Side-chain swaps in a nanobody against a putative Fis-like DNA-binding protein

The site on this putative Fis-like DNA-binding protein from Sutterellaceae poses a problem of mixed chemistry. Its helices and loops place hydrophobic side chains and exposed backbone among charges of both signs, so a binder must cover nonpolar surface while accommodating acids and bases. All structures and binding effects described here, however plausible, are computed rather than measured.

Target sequence: MTEAEKKQGDNEQDELARLVVSRVEDYVRDLDGVDGLPIHGMIVSAVERPLFRWAMNKAGQNQKLAAKILGINRNTLHKKLREQGFWNAP

Starting nanobody: QVQLQESGGGLVQPGGSLRLSCAASGSTIPPYYMGWYRQVPGKERELVATIDLEGNTTFADSARGRFTISRGNAKNTVYLQMNNLKPEDTAVYYCWSFLPTGPSGLTWGQGTQVTVSS

Folding the sequences together gives this model.
């Protein structure tokens, strides 16, 4: 993606916002001609998984500590970790 | 990285049923989304059904009420139960999955032919 293409639609967005939009554009491009993909859930899960992995690693796999590091409720983190497959891997 | 293996396609009469299966491999965690899309030659692809890790599903209008989607034991297998099949359902059906590893998280299978003909 050229420098000009990155600036075309993103003048008021920070760098993280630009990366998110760029990834969405990649998914849309890869799936050209297919409507109805769950883009919102795909992007949210793609961002949340590395964030949770980082916090759990920093916390030595202690969910209570990881939730404190992330600034979220322990029960909320537990639910999200289950939803993201951290416990259900074969 | 994720690899998909489809099965279950074939020839069926109108009103009949087929069950498509797809197994994901190559990852220690199950894909966040799995689903099916279909392609009729000369037409745009149509997303038929999706399912996430929580079991939430979506369906194309053309499939709603006739098709169901479910995931298997370890969440790495997806099934599409197709009932009351119509000639308009004739297409190549592709399994797809989403697990964001590397540059792209989307993968597709090789496709399986479903033919509904009297």
């Amino acid at each position: 993606m050229t420098e000009a293409e990155k600036k075309q639609g993103d003048n008021e967005q920070d760098e993280l916002a630009r990366l998110v939009v760029s990834r969405v554009e990649d998914y849309v491009r890869d799936l050209d001609g297919v409507d109805g993909l769950p883009i919102h859930g795909m992007i949210v899960s793609a961002v949340e998984r590395p964030l949770f992995r980082w916090a759990m690693n920093k916390a030595g796999q202690n969910q209570k500590l990881a939730a404190k590091i992330l600034g979220i409720n322990r029960n909320t983190l537990h639910k999200k970790l289950r939803e993201q497959g951290f416990w259900n891997a074969p | 990285q994720v690899q998909l293996q489809e099965s279950g396609g074939g020839l069926v009469q109108p009103g009949g049923s087929l069950r498509l299966s797809c197994a994901a491999s190559g990852s220690t965690i199950p894909p966040y989304y799995m689903g099916w899309y279909r392609q009729v030659p000369g037409k745009e692809r149509e997303l038929v059904a999706t399912i996430d890790l929580e079991g939430n599903t979506t369906f194309a209008d053309s499939a709603r009420g006739r098709f169901t989607i479910s995931r298997g034991n370890a969440k790495n297998t997806v099934y599409l139960q197709m009932n009351n099949l119509k000639p308009e359902d004739t297409a190549v059906y592709y399994c797809w999955s989403f697990l964001p590893t590397g540059p792209s998280g989307l993968t597709w299978g090789q496709g399986t032919q479903v033919t509904v003909s009297s």

Numbering runs sequentially along each chain and follows no antibody scheme. Every swap is made in the binder, and each design is compared with the parent, the best design up to that point.

1. With E54S and F98W, the binder is predicted to bind the target more avidly. In CDR2, serine removes an acid lying close to target E83. In CDR3, tryptophan keeps the phenylalanine's contact with target Y27 and M42, reaches A46 and hydrogen-bonds to Y27. The binder's G102 backbone also gains a hydrogen bond to target R23. Either swap could account for the gain, and this design becomes the parent.

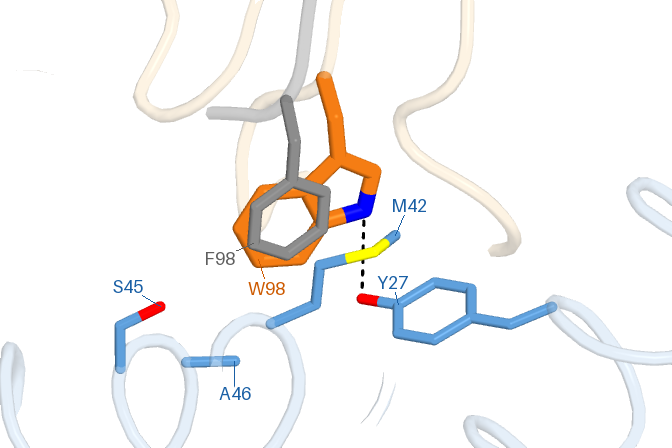
F98W beside target Y27, M42, S45 and A46, with the old side chain gray, the new one orange and target residues blue. Only one of the repeated predictions is pictured each time, with dashes for its possible hydrogen bonds; some don't hold up in repeat predictions, and the text doesn't count them.

2. The binder is altered by Y33D, S54V and P103W, and its predicted grip loosens greatly. No reliable pose emerges. In the parent, CDR1 residue Y33 covers target P38, G41 and M42, a nonpolar patch likely to suit aspartate poorly, although the other swaps may contribute.

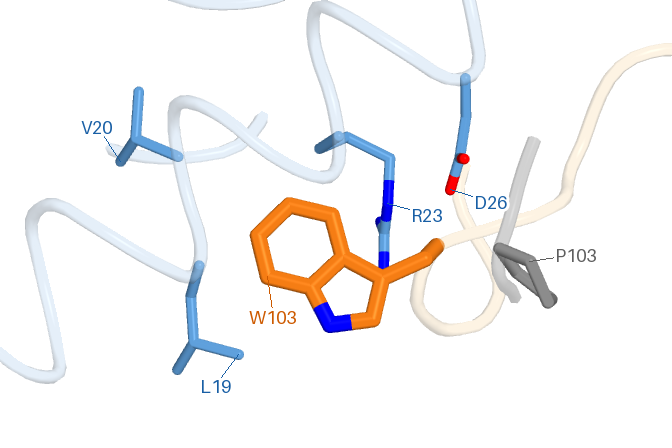
P103W laid onto the parent's pose, near target L19, V20, R23 and D26.

3. Following I29A and S104Y, the binder is expected to bind more weakly. CDR1 residue I29 only grazes target R49, and alanine makes no lasting contact. In CDR3, tyrosine trades the serine's hydrogen bond to target D30 for packing against D26 and D30, and the binder's G102 loses its bond to target R23. The swaps' effects cannot be separated.

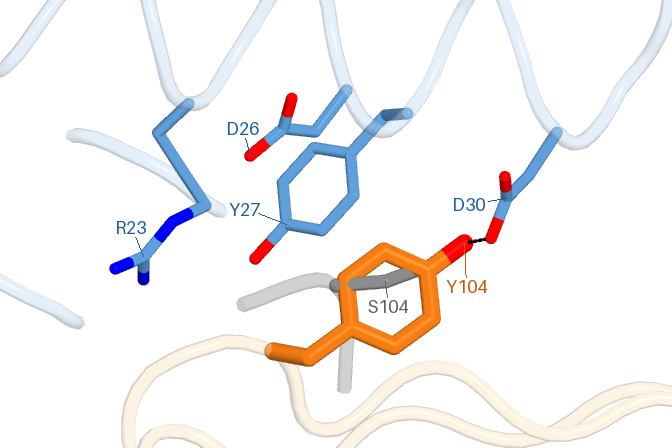
S104Y with target R23, D26, Y27 and D30.

4. Introducing I29V and W98L sharply lowers the predicted affinity. The model cannot place this binder with confidence. Leucine lacks both the broad ring and the hydrogen-bond donor that W98 presents to target Y27, which makes it a likelier cause than trimming the peripheral I29.

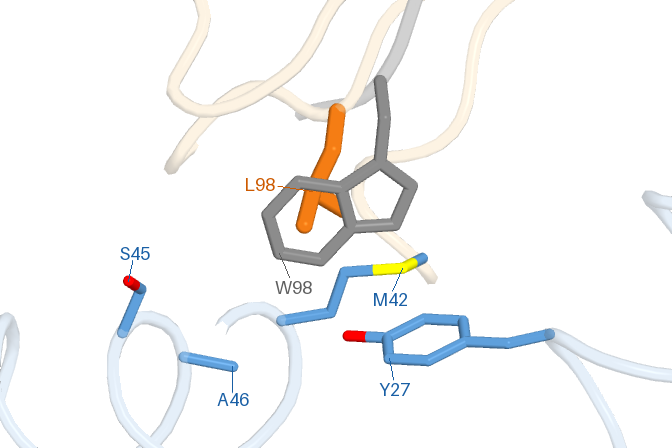
W98L with target Y27, M42, S45 and A46.

5. With Y32T and P100R, the binder is predicted to bind less avidly. In CDR1, Y32 lies against target S45 and R49 and hydrogen-bonds to the latter, whereas threonine merely brushes S45. In CDR3, arginine replaces the proline's contact with target A46 and brings positive charge close to target R49 and R53. Lost packing and repulsion may both matter.

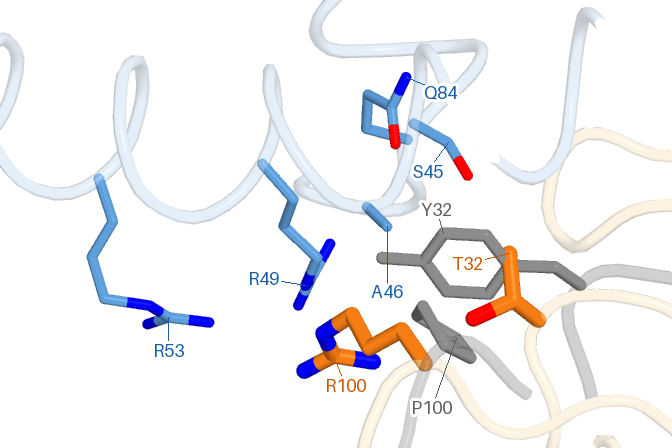
P100R and Y32T with target S45, A46, R49, R53 and Q84.

6. The binder is altered by P100L and S104G, which loosens its modelled grip. Leucine settles against target S45 and R49 instead of A46, and glycine gives up the bond to D30. Hydrogen bonds from binder Y32 to target R49, and from the CDR3 backbone to target R23, also disappear. Removing a proline while adding a glycine may leave the loop too flexible.

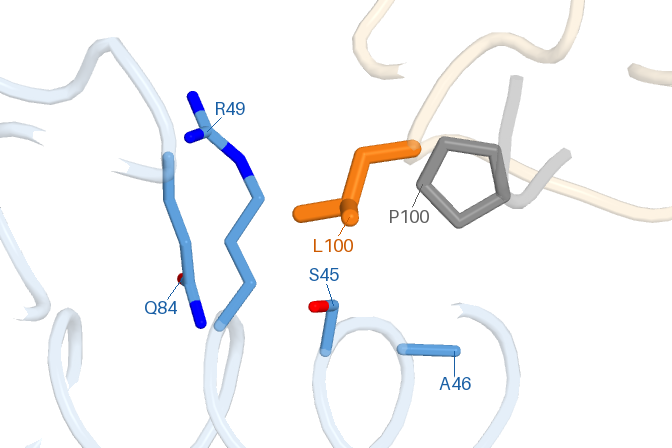
P100L with target S45, A46, R49 and Q84.

7. Following Y33G, L53F and S104R, predicted binding is weaker. The pose is too uncertain for new contacts to be read. Glycine removes the ring that covers target P38, G41 and M42, a plausible cost, but the larger side chains in CDR2 and CDR3 could also be responsible.

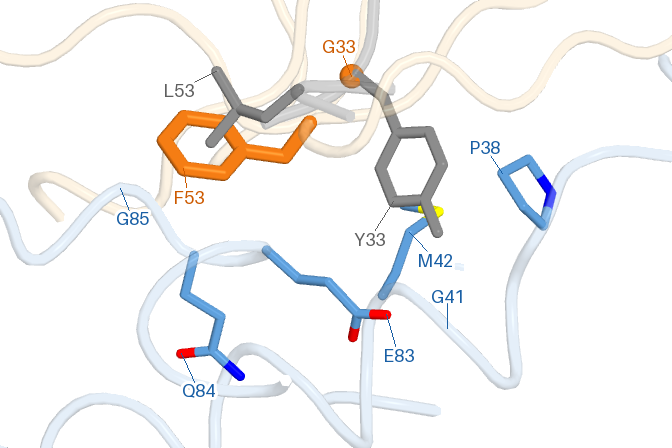
L53F and Y33G laid onto the parent's pose, near target P38, G41, M42, E83, Q84 and G85.

8. Introducing S54N leaves the predicted affinity about the same. Asparagine rests against target E83, which serine scarcely reaches, yet the added contact brings no evident benefit. The position appears to accept either neutral polar residue, and the parent keeps serine.

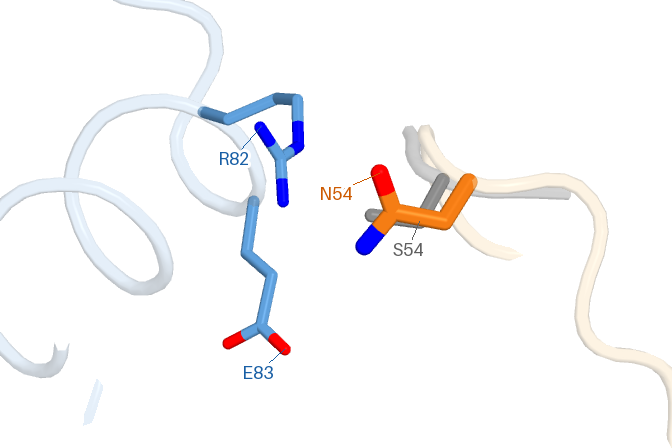
S54N beside target R82 and E83.

9. With Y33S, W98M and G102T, the binder is expected to bind far less avidly. No dependable pose is found. The design removes aromatic rings from either side of target M42 and adds a branched side chain where the binder's backbone meets target R23. Any of these changes could disrupt the fit.

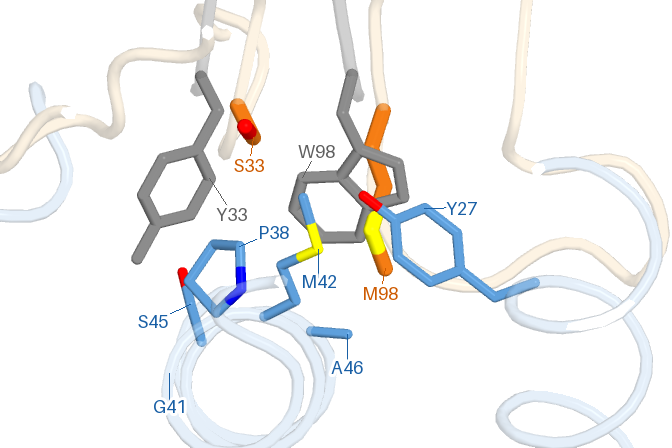
W98M and Y33S with target Y27, P38, G41, M42, S45 and A46.

10. The binder is altered by S104P, and its computed grip stays much as it was. Proline contacts target D26 in place of the serine's bond to D30. Binder G102 and P103 lose their backbone bonds to target R23, and framework L47 leaves target V34. These interactions seem dispensable, unless proline's rigidity offsets their loss. The swap is not kept.

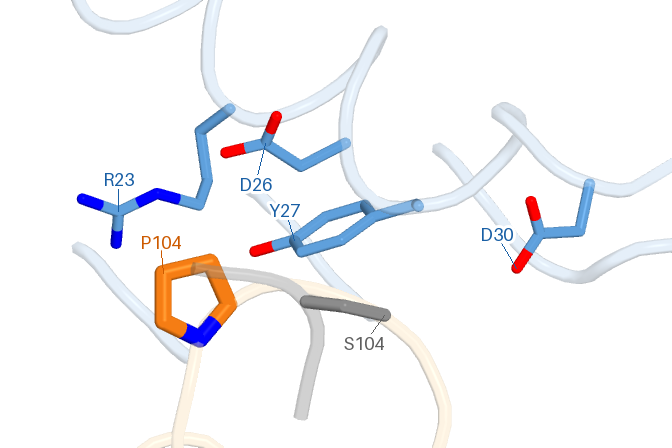
S104P with target R23, D26, Y27 and D30.

11. Following Y33E, the binder is predicted to bind much more weakly. This swap alone is enough to leave the pose unresolved. Target P38, G41 and M42 offer a carboxylate no charged partner, so glutamate probably loses the ring's packing and would be costly to strip of water.

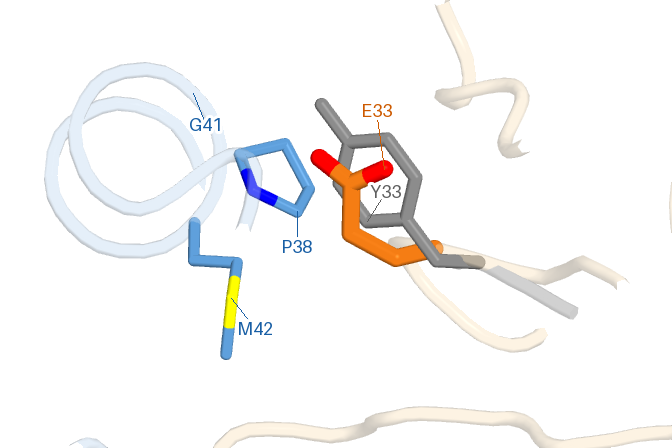
Y33E with target P38, G41 and M42.

12. Introducing I29W, Y32D and L53P lowers the expected affinity. Tryptophan reaches target A89, aspartate forms a salt bridge with target R49 and a hydrogen bond to S45, and proline stays at the fringe of target E83. These favorable-looking contacts do not explain the decline.

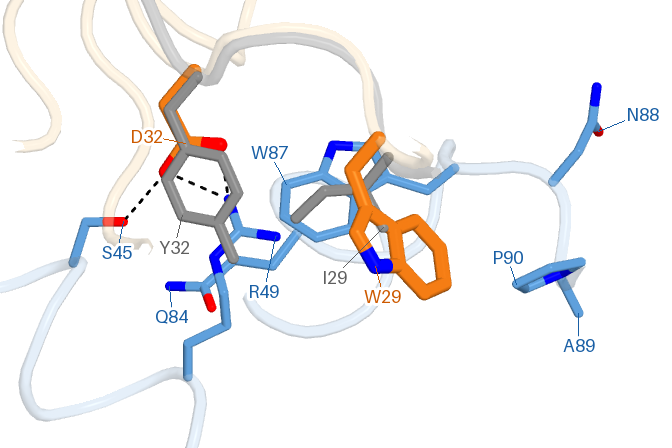
Y32D and I29W with target S45, R49, Q84 and W87 through P90.

13. With L53R and W96D, the binder is predicted to bind far less avidly. Its placement becomes unreliable. In the parent, W96 of CDR3 lies against target L37, and a small acid is probably a poor substitute beside that hydrophobic side chain. The arginine's part is unknown.

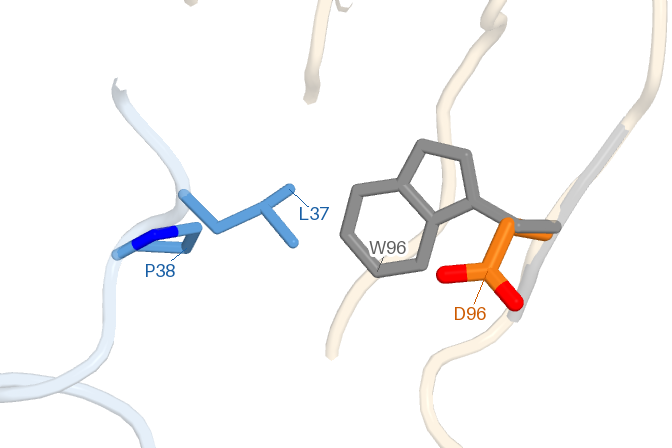
W96D laid onto the parent's pose, near target L37 and P38.

14. The binder is altered by Y32R and L53I, with little change in its modelled grip. Arginine only skims target S45 and E83, giving up the tyrosine's bond to R49. Isoleucine meets target E83 more fully, and binder P100 gains contact with target R49, while binder G102 loses its bond to target R23. Gains and losses may cancel, and the parent stands.

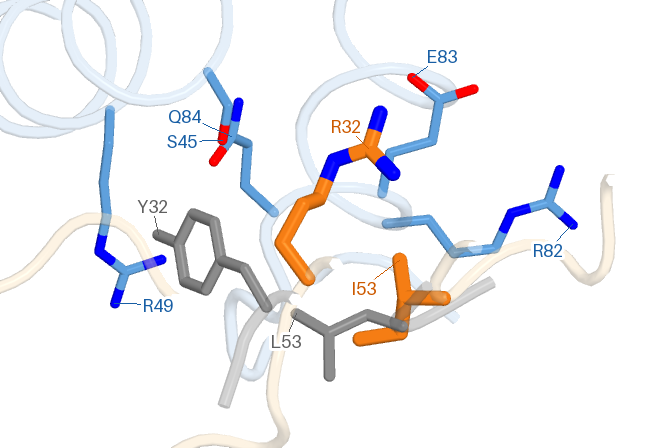
Y32R and L53I with target S45, R49, R82, E83 and Q84.

15. Following Y33F and S54D, the binder is expected to bind more weakly. Phenylalanine preserves the contacts with target P38, G41 and M42, while aspartate puts negative charge back beside target E83. Binder L47 and P103 also lose hold of target V34 and R23, respectively. Repulsion is a plausible cause, though neither swap is isolated.

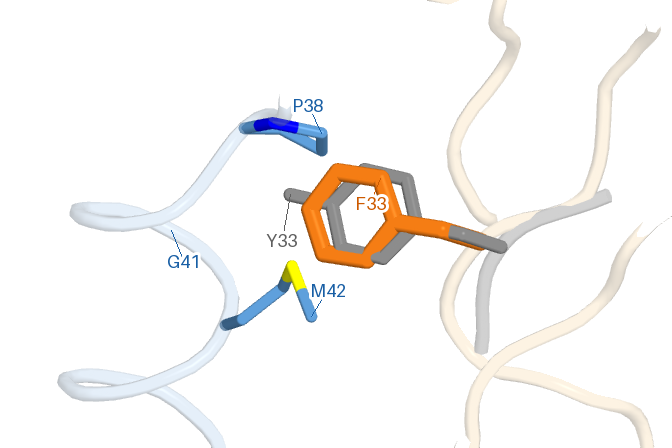
Y33F with target P38, G41 and M42.

16. Introducing Y33F, T50L and L106W greatly raises the predicted affinity. Phenylalanine again covers the same patch, and leucine in CDR2 packs against target P38, which threonine hardly reaches. Tryptophan extends the CDR3 contact from target L31 to D30. Framework Y37 gains a hydrogen bond to the backbone of target G36, and binder Y32 loses its bond to target R49 but meets E83. Fuller nonpolar coverage probably helps, and all three swaps pass into the new parent.

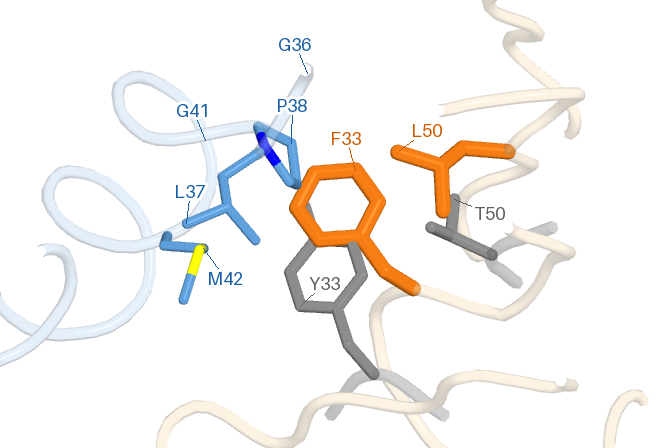
Y33F and T50L with target G36, L37, P38, G41 and M42.

17. With L53A, the binder is predicted to bind more avidly. Both leucine and alanine rest against target E83, so the contacts offer no clear explanation. A methyl group may simply fit more easily beside the acid in this pose. This design becomes the parent.

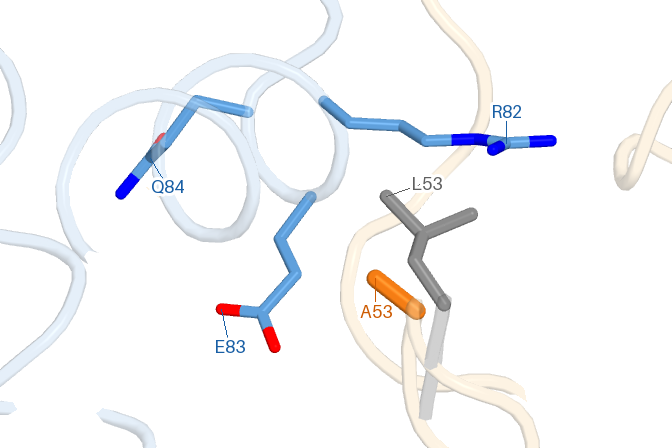
L53A with target R82, E83 and Q84.

18. The binder is altered by Y32S, S54D and S104H, and its predicted grip loosens. Serine retains little of the tyrosine's contact with target S45 and E83, and histidine finds no steady partner. Aspartate gains a salt bridge to target K79 but replaces the parent's hydrogen bond to E83 with a close approach of like charges, which may outweigh it.

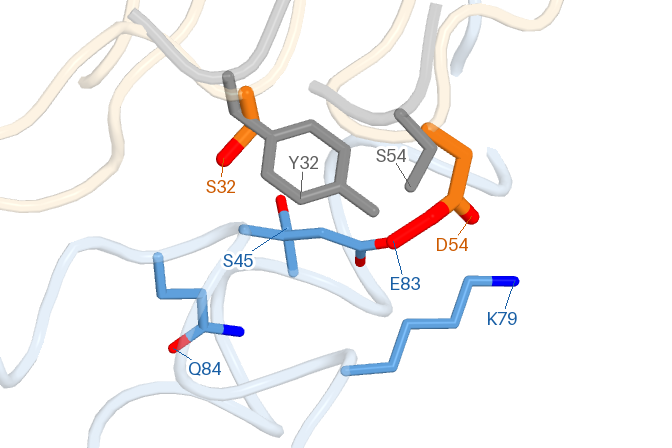
S54D and Y32S with target S45, K79, E83 and Q84.

Design 17 is the best overall. It carries Y33F, T50L, L53A, E54S, F98W and L106W, has a confidently modelled interface, and is predicted to bind far more strongly than the starting nanobody.

Final sequence: QVQLQESGGGLVQPGGSLRLSCAASGSTIPPYFMGWYRQVPGKERELVALIDASGNTTFADSARGRFTISRGNAKNTVYLQMNNLKPEDTAVYYCWSWLPTGPSGWTWGQGTQVTVSS

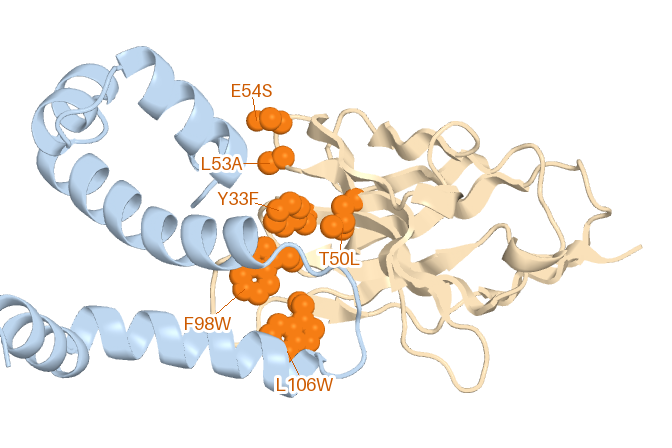
The final complex, with the target pale blue, the binder pale orange and side chains that differ from the start shown as orange spheres.

The predictions favor broad aromatic and aliphatic coverage of the target's nonpolar center. Binder F33 and L50 cover target P38, and binder F33, W96 and W98 surround target M42. Binder W98 and W106 meet target Y27, with W106 reaching D30 and L31, and W98 now hydrogen-bonding to target S45. Framework Y37, R45 and L47 add hydrogen bonds to the backbone of the target loop from G33 to G36.

At the edge, the predictions favor small, neutral residues at binder positions 53 and 54 beside target E83, and proline at 100 against target S45 and A46. Tyrosine is retained at binder position 32, though it appears less essential. The clearest thing to avoid is an acid at binder position 33. Evidence from combined swaps also argues against acids at binder positions 54 and 96, arginine at 100, and loss of the ring at 98. A new salt bridge is not enough by itself to ensure better predicted binding at this site.